Client: The target is bacterial ribosome-binding factor A: MRQRQERLSALIREEISEILLRRVKDPRISSFLVITEVKMSKDLRYAHIYVSVYGSEEEKKQTMQGLESAKGFIRSELGKDLRIRFVPEIFFELDDSLEKGDRILRKLKELGLEDEQDSE

The starting minibinder is: SKEEIKEEIRETIEKLEPRLKEVYRLKERMIALNGSLSPEQRRKIKEAIDLIKERIRQLREALAAL

The two are predicted to dock like this:
Amino acid sequence: MRQRQERLSALIREEISEILLRRVKDPRISSFLVITEVKMSKDLRYAHIYVSVYGSEEEKKQTMQGLESAKGFIRSELGKDLRIRFVPEIFFELDDSLEKGDRILRKLKELGLEDEQDSE
Amino acid sequence: SKEEIKEEIRETIEKLEPRLKEVYRLKERMIALNGSLSPEQRRKIKEAIDLIKERIRQLREALAAL
């Protein structure tokens, strides 16, 4: 079961990446979008697609709006390409790992928690 | 707590490493589609790669300093 989820997740990542680059023409969707992770539910009915967008907060917002608008089309194309009977419902989530990293680094500076290495 | 911050750093690095790989895959897909990268595409891909690499480096340094 776990290996099947991982295999399907990898196939979905590859296929949606191609669909977004080649078949979706919504100008709100950044061409510099990558899919960083696909999390499948245990029953394989739901797929959470984590996306990373290089750009401003407005560009991220526009991309997520465009993805939501194109969601039905993307799901339909996914079903055609993978030739699976039960296509998972897809949900797009923003990957904020760069921003989280920046927040962690700022938090450490504010709190003075960084080791100064003044021990002998 | 210090241990909670360390774990948060580790988790963030683990998310950033595959993100870097996926930017290189995007570059390959763009070349396959268009034959080459435009100057603008090349610049933006390089900027994305450099930003992710620098963030990983900074987080690793912070983790080692804690």
């Amino acid at each position: 079961m776990r290996q099947r989820q991982e295999r399907l997740s990898a196939l979905i990542r590859e296929e949606i990446s191609e669909i977004l680059l080649r078949r979706v023409k919504d100008p709100r969707i950044s061409s510099f979008l990558v899919i960083t992770e696909v999390k499948m539910s245990k029953d394989l009915r739901y797929a959470h697609i984590y996306v990373s967008v290089y750009g401003s907060e407005e560009e991220k917002k526009q991309t997520m709006q465009g993805l939501e608008s194109a969601k039905g089309f993307i799901r339909s194309e996914l079903g055609k390409d993978l030739r699976i009977r039960f296509v998972p419902e897809i949900f797009f989530e923003l990957d904020d790992s760069l921003e989280k990293g920046d927040r962690i680094l700022r938090k450490l500076k504010e709190l003075g928690l960084e080791d100064e290495q003044d021990s002998e | 707590s210090k241990e909670e911050i360390k774990e948060e750093i580790r988790e963030t690095i683990e998310k950033l490493e595959p993100r870097l790989k996926e930017v290189y895959r995007l570059k390959e897909r763009m070349i396959a589609l268009n034959g080459s990268l435009s100057p603008e595409q090349r610049r933006k891909i390089k900027e994305a790669i450099d930003l992710i690499k620098e963030r990983i480096r900074q987080l690793r340094e912070a983790l080692a300093a804690l």

Consultant: Every structure and effect on binding here is a computed, presumably reasonable estimate rather than a measurement.

Client: What does the first trial, Met30Tyr + Leu51Phe + Arg55Gln, do to the binder?

Consultant: It is predicted to bind far worse. In the starting design, Met30 rests on the target's Ser31 and Phe32, while Leu51 and Arg55 cover target Leu98, with Arg55 also hydrogen-bonding to its backbone. The mutant cannot be placed reliably, so its contacts offer no explanation.

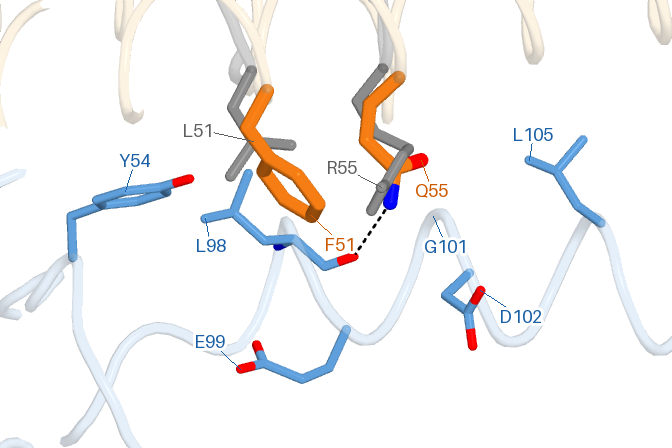
Arg55Gln and Leu51Phe near target Leu98, Gly101 and Asp102, with old side chains gray, new ones orange and target residues blue. Throughout, dashed lines are the polar contacts of just the one model drawn; a bond that most other predictions lack is treated as absent in the text.

Client: What about Ile9Met + Arg25Tyr + Leu51Arg?

Consultant: This trial is predicted to be harmful, so the starting design remains the current lead. Met9 reaches target Leu108 as well as Ile104, but Arg51 only grazes target Leu98. Binder positions 25 and 29 both lose their salt bridges to target Glu14, which may outweigh the added packing.

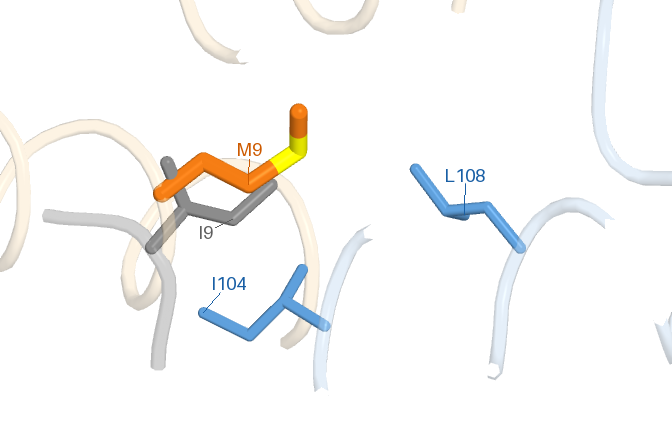
Ile9Met beside target Ile104 and Leu108.

Client: And Leu16Asp + Leu26Gly + Arg29Leu?

Consultant: Together they are predicted to destabilize the complex. Asp16 and Gly26 give up most of the leucines' packing, on target Ser97 and Leu98 and on target Phe32 and Val34 respectively. Leu29 finds target Leu21 but cannot replace the arginine's salt bridges to Glu14 and Glu18. Any of these losses could matter.

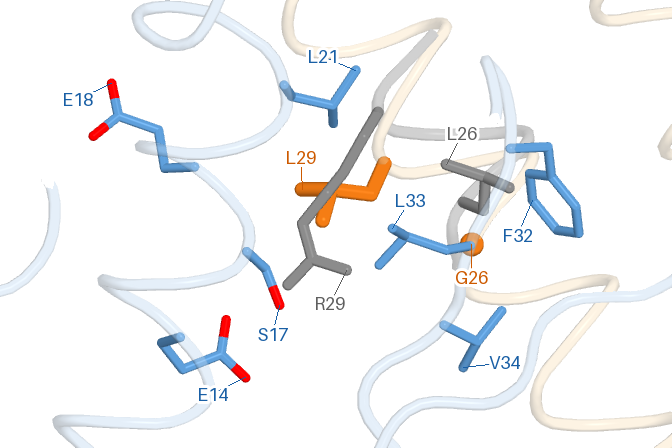
Arg29Leu and Leu26Gly with target Glu14, Glu18, Leu21, Phe32 and Val34.

Client: How does Arg25Lys + Ile52Val + Ala65Asn fare?

Consultant: It is predicted to bind better and becomes the current lead. Lys25 keeps the salt bridge to target Glu14, and Val52, on the second helix, touches target Tyr54 in addition to Leu98. Asn65 lies against target Asp115, where alanine makes a backbone hydrogen bond. Valine may fit better, though this trial cannot separate the mutations.

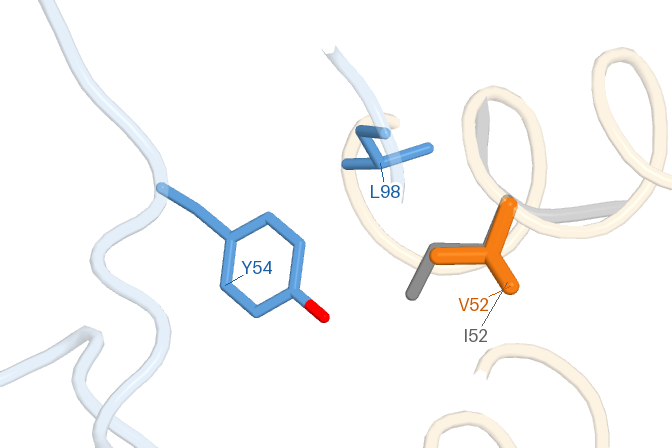
Ile52Val next to target Tyr54 and Leu98.

Client: What happens with Glu22Gln + Leu33Lys + Gln41Glu?

Consultant: The set is predicted to be beneficial, and all three join the current lead. Gln22 gives up a salt bridge to target Arg13, but removes a negative charge near Glu14 and hydrogen-bonds to the target backbone at Thr36. Lys33 preserves the packing on target Leu21 and Arg22 and adds a hydrogen bond to Leu21's backbone. Glu41, like glutamine, leans on target Phe32.

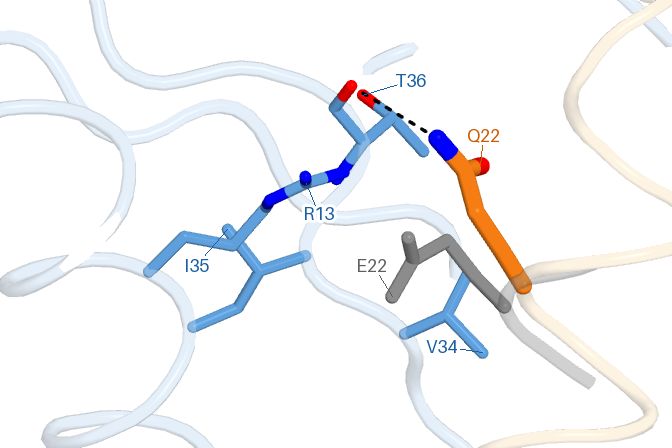
Glu22Gln with target Arg13, Val34 and Thr36.

Client: What does Pro18Val do alone?

Consultant: It is predicted to be deleterious. The proline has no lasting contact, and valine only brushes target Thr36. However, binder Gln22 loses its hydrogen bond to that residue, and Val52 comes off target Leu98. Proline may shape the first helix in a way that positions other side chains.

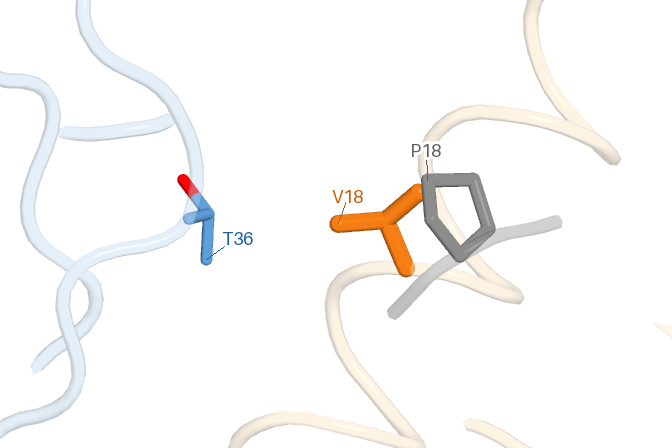
Pro18Val near target Thr36.

Client: And the reversion Asn65Ala?

Consultant: That is predicted to be neutral, and Asn65 stays. In this background neither residue holds a contact with the target, suggesting that the earlier gain comes from binder position 25, position 52 or both.

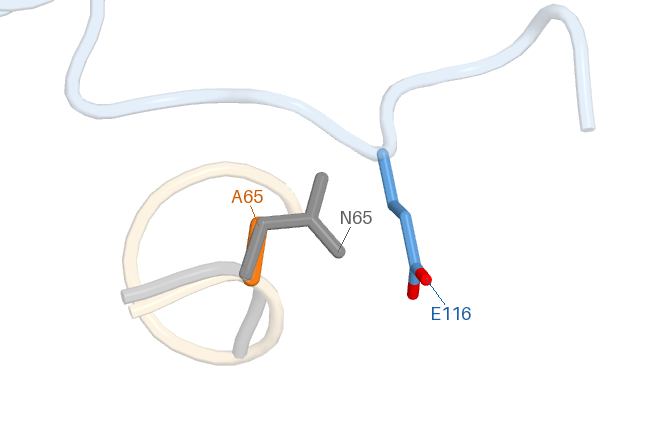
Asn65Ala with target Glu116.

Client: How about Lys33Glu + Glu41Gln + Val52Ile?

Consultant: This variant is predicted to bind worse than the current lead. Glu33 forms a salt bridge with target Arg22 but lets go of Leu21, as does binder Met30. Gln41 still meets target Phe32, and Ile52 touches target Tyr54 and Leu98. Uncovering the hydrophobic Leu21 may cost more than an exposed charge pair returns.

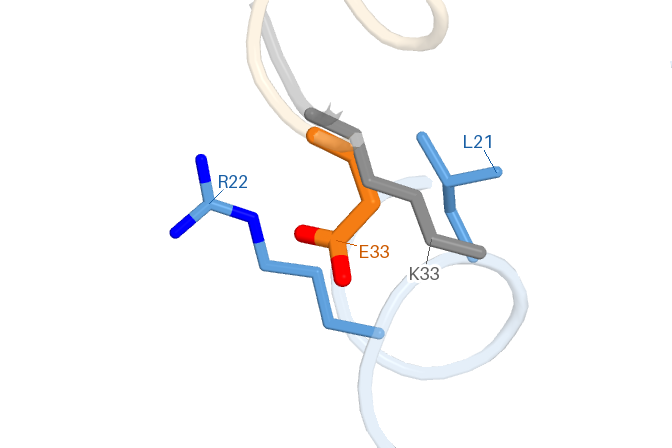
Lys33Glu beside target Leu21 and Arg22.

Client: What comes of Lys25Tyr + Arg29Lys + Lys33Glu?

Consultant: The combination is predicted to be harmful. Lys29, although still positive, settles on target Leu21 without arginine's bridges to Glu14 and Glu18. Arginine's broad, forked end is plausibly better at spanning two carboxylates. Glu33 again exchanges its backbone hydrogen bond for a bridge to target Arg22, while position 25 only skims target Glu14 either way.

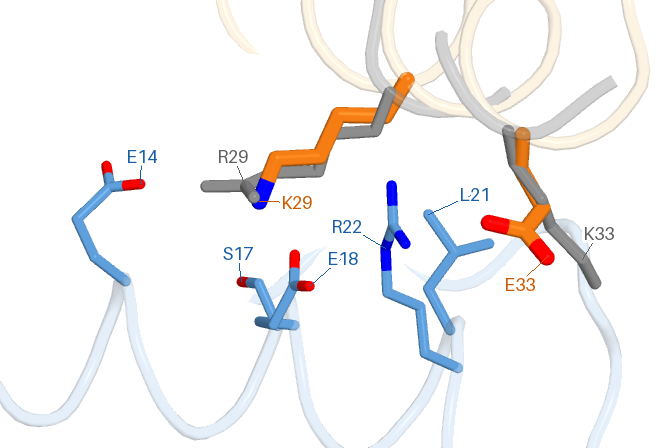
Arg29Lys and Lys33Glu with target Glu14, Glu18, Leu21 and Arg22.

Client: And Lys2Arg + Lys15Glu + Leu16Phe?

Consultant: They are predicted to destabilize the complex severely. Binder positions 2 and 15 have little or no contact before or after. Phe16 still sits on target Ser97 and Leu98, but the second helix loses packing on target Leu98 and Gly101. The larger ring may wedge that helix away, although the charge reversal could also contribute.

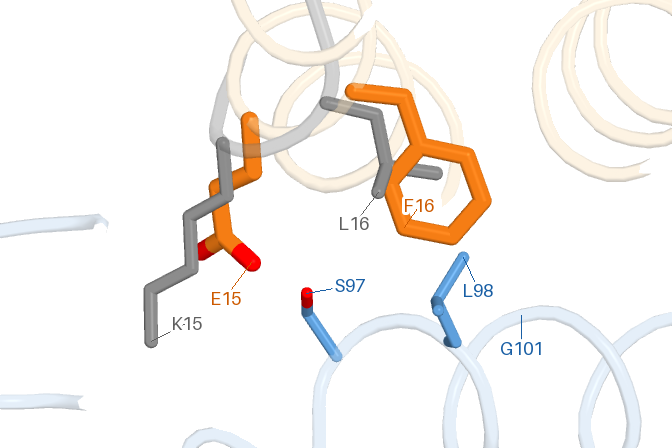
Leu16Phe and Lys15Glu near target Ser97, Leu98 and Gly101.

Client: What is the outcome for Gln58Met?

Consultant: It is predicted to be harmless but brings no gain, so Gln58 remains. Both side chains lie against target Leu105, and extra hydrophobicity seems to add little there.

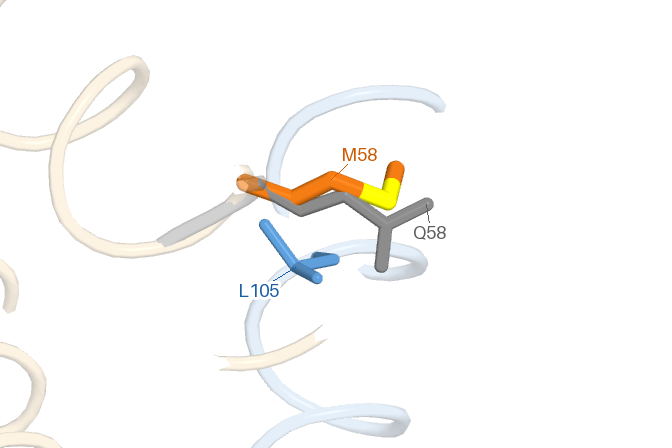
Gln58Met against target Leu105.

Client: And for Met30Gln?

Consultant: The mutant is predicted to bind worse. In the current lead, Met30 contacts target Leu21 and Phe32. Glutamine trades that packing for a hydrogen bond to the target backbone at Ser31, and neighboring binder Arg29 shifts its packing toward Leu21. Since the two side chains are similar in length, this site appears to prefer a nonpolar one.

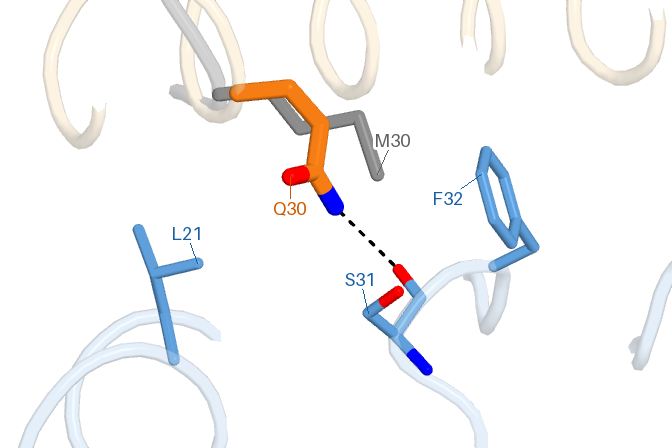
Met30Gln with target Leu21, Ser31 and Phe32.

Client: How does Thr12Ile + Ile45Leu + Val52Met turn out?

Consultant: It is predicted to be strongly deleterious. Ile12 presses on target Lys100 and Gly101, which threonine only grazes. Leu45 keeps target Phe32, and Met52 touches target Tyr54 and Leu98. Elsewhere, binder Lys15 nears the like-charged Lys100, Gln22 loses its hydrogen bond and Met30 leaves target Leu21. Added bulk may shift the binder, but the contacts do not fully explain so large a drop.

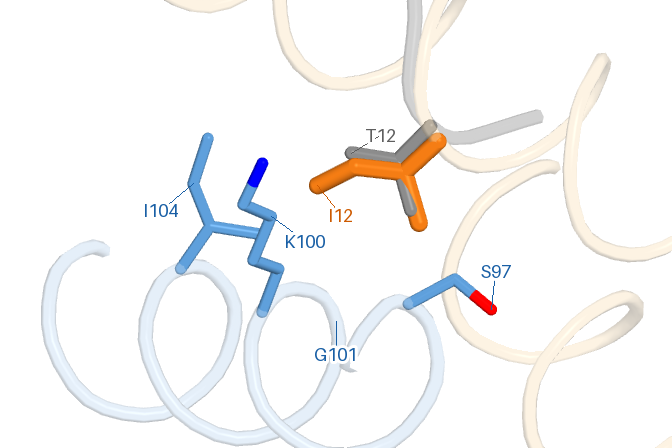
Thr12Ile near target Ser97, Lys100, Gly101 and Ile104.

Client: What about Lys33Ile?

Consultant: This mutation is predicted to be neutral and is not carried forward. Isoleucine covers target Leu21 and Arg22 without lysine's backbone hydrogen bond, so that bond looks dispensable. Binder Met30 also loses Leu21 here, at no evident cost.

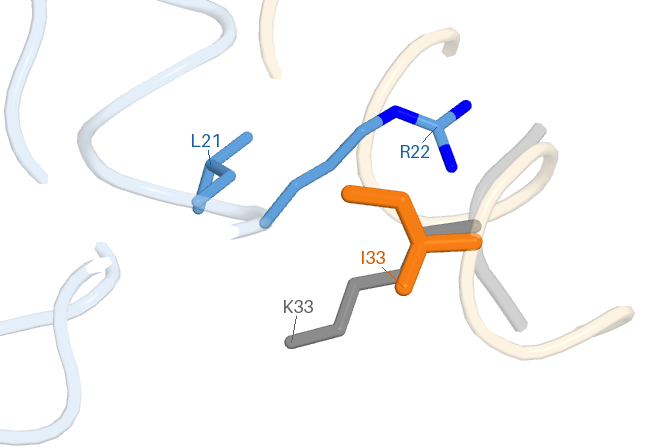
Lys33Ile beside target Leu21 and Arg22.

Client: And Lys15Asp + Arg29Asn + Leu59Tyr?

Consultant: That design is predicted to bind much worse. Asn29 lacks the bridges to target Glu14 and Glu18, and Asp15 loses a faint contact with target Ser97. Tyr59 gains target Ile104 and a hydrogen bond to Gly101's backbone, but binder Ile9 and Leu16 lose their packing on that same target helix. The tyrosine may crowd them out.

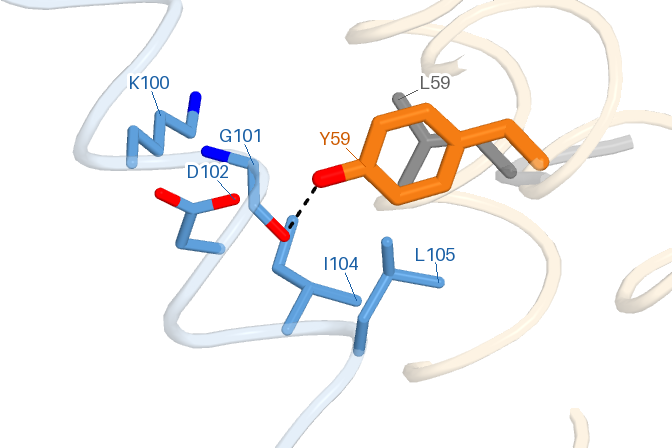
Leu59Tyr with target Gly101, Ile104 and Leu105.

Client: What does Lys2His do?

Consultant: It is predicted to leave binding about the same, so Lys2 stays. Neither side chain, at the start of the first helix, engages the target consistently.

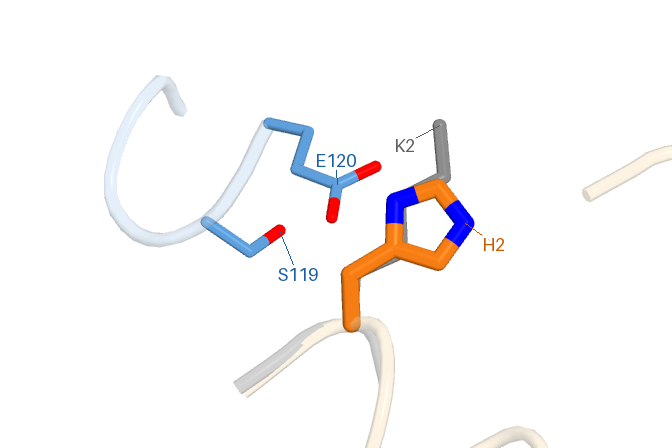
Lys2His with target Ser119 and Glu120.

Client: How about Arg19Glu?

Consultant: It is predicted to stabilize the complex and enters the current lead. Glu19 keeps arginine's contact with target Thr36 and hydrogen bond to Ser52, and adds a hydrogen bond to target Tyr54, which binder Val52 now touches too. Yet a salt bridge to target Asp95 becomes a pairing of like charges, binder Gln22 loses its hydrogen bond, and Lys44 loses a bridge to target Glu59. The shorter side chain's fit with two hydroxyl groups apparently outweighs those costs.

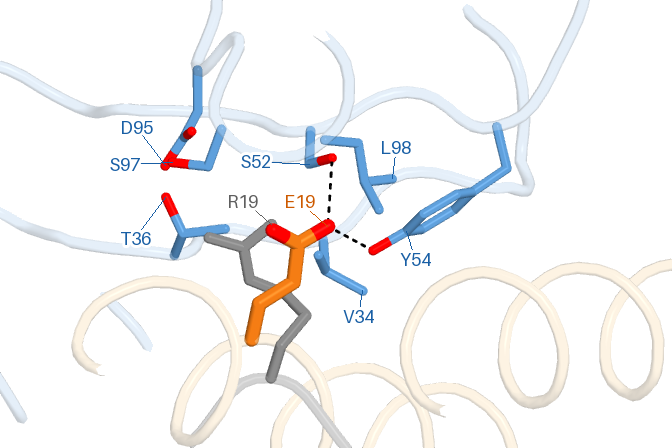
Arg19Glu among target Thr36, Ser52, Tyr54 and Asp95.

Client: And Leu16Tyr + Leu26Ile + Lys44Trp?

Consultant: This trial is predicted to be very harmful. In the current lead, Leu16 rests on target Ser97 and Leu98, while Leu26 and Lys44 both meet target Phe32. Large rings might overfill these sites, but no dependable arrangement of the mutant complex emerges to support that guess.

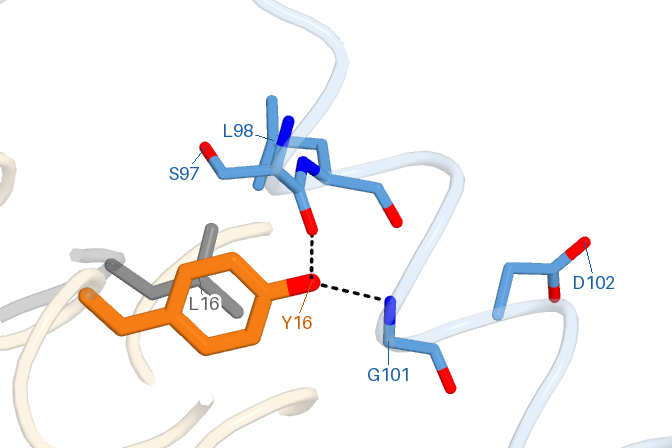
Leu16Tyr near target Ser97, Leu98 and Gly101.

Client: Which design is best overall?

Consultant: The one carrying Arg19Glu + Glu22Gln + Arg25Lys + Leu33Lys + Gln41Glu + Ile52Val + Ala65Asn. It has a confidently modelled interface and is predicted to bind far better than the start.

Its sequence is: SKEEIKEEIRETIEKLEPELKQVYKLKERMIAKNGSLSPEERRKIKEAIDLVKERIRQLREALANL

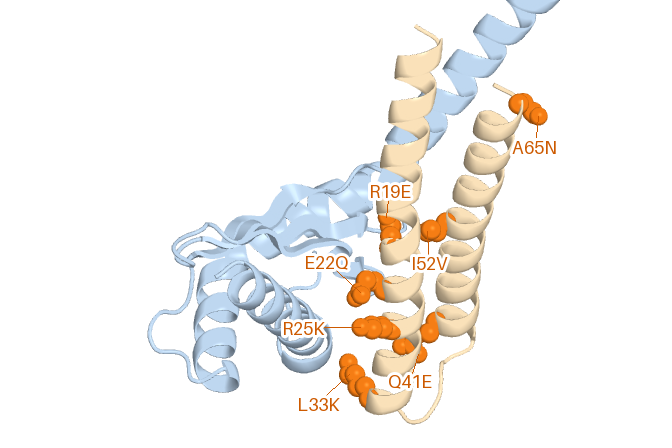
The final complex, with the target pale blue, the binder pale orange and side chains that differ from the start as orange spheres.

Client: What does this target want from a binder?

Consultant: The predictions favor covering two hydrophobic regions with moderately sized side chains. Binder Leu26, Met30 and Ile45 gather around target Phe32, while Leu16, Leu51, Val52, Leu59 and the long chain of Arg55 line the target helix from Ser97 to Leu105. They also favor Lys25 and Arg29 facing the target's acidic Glu14 and Glu18 patch, and lysine or isoleucine at 33 against target Leu21.

Single mutations give the clearest predicted preferences: glutamate over arginine at binder position 19, facing target Ser52 and Tyr54, methionine over glutamine at 30, and proline over valine at 18. Positions 2, 58 and 65 tolerate the alternatives tried.

Less certainly, because these mutations come in groups, the predictions argue against replacing binder Leu16, Leu26 or Arg29, putting glutamate at 33, or adding aromatic bulk to the interface.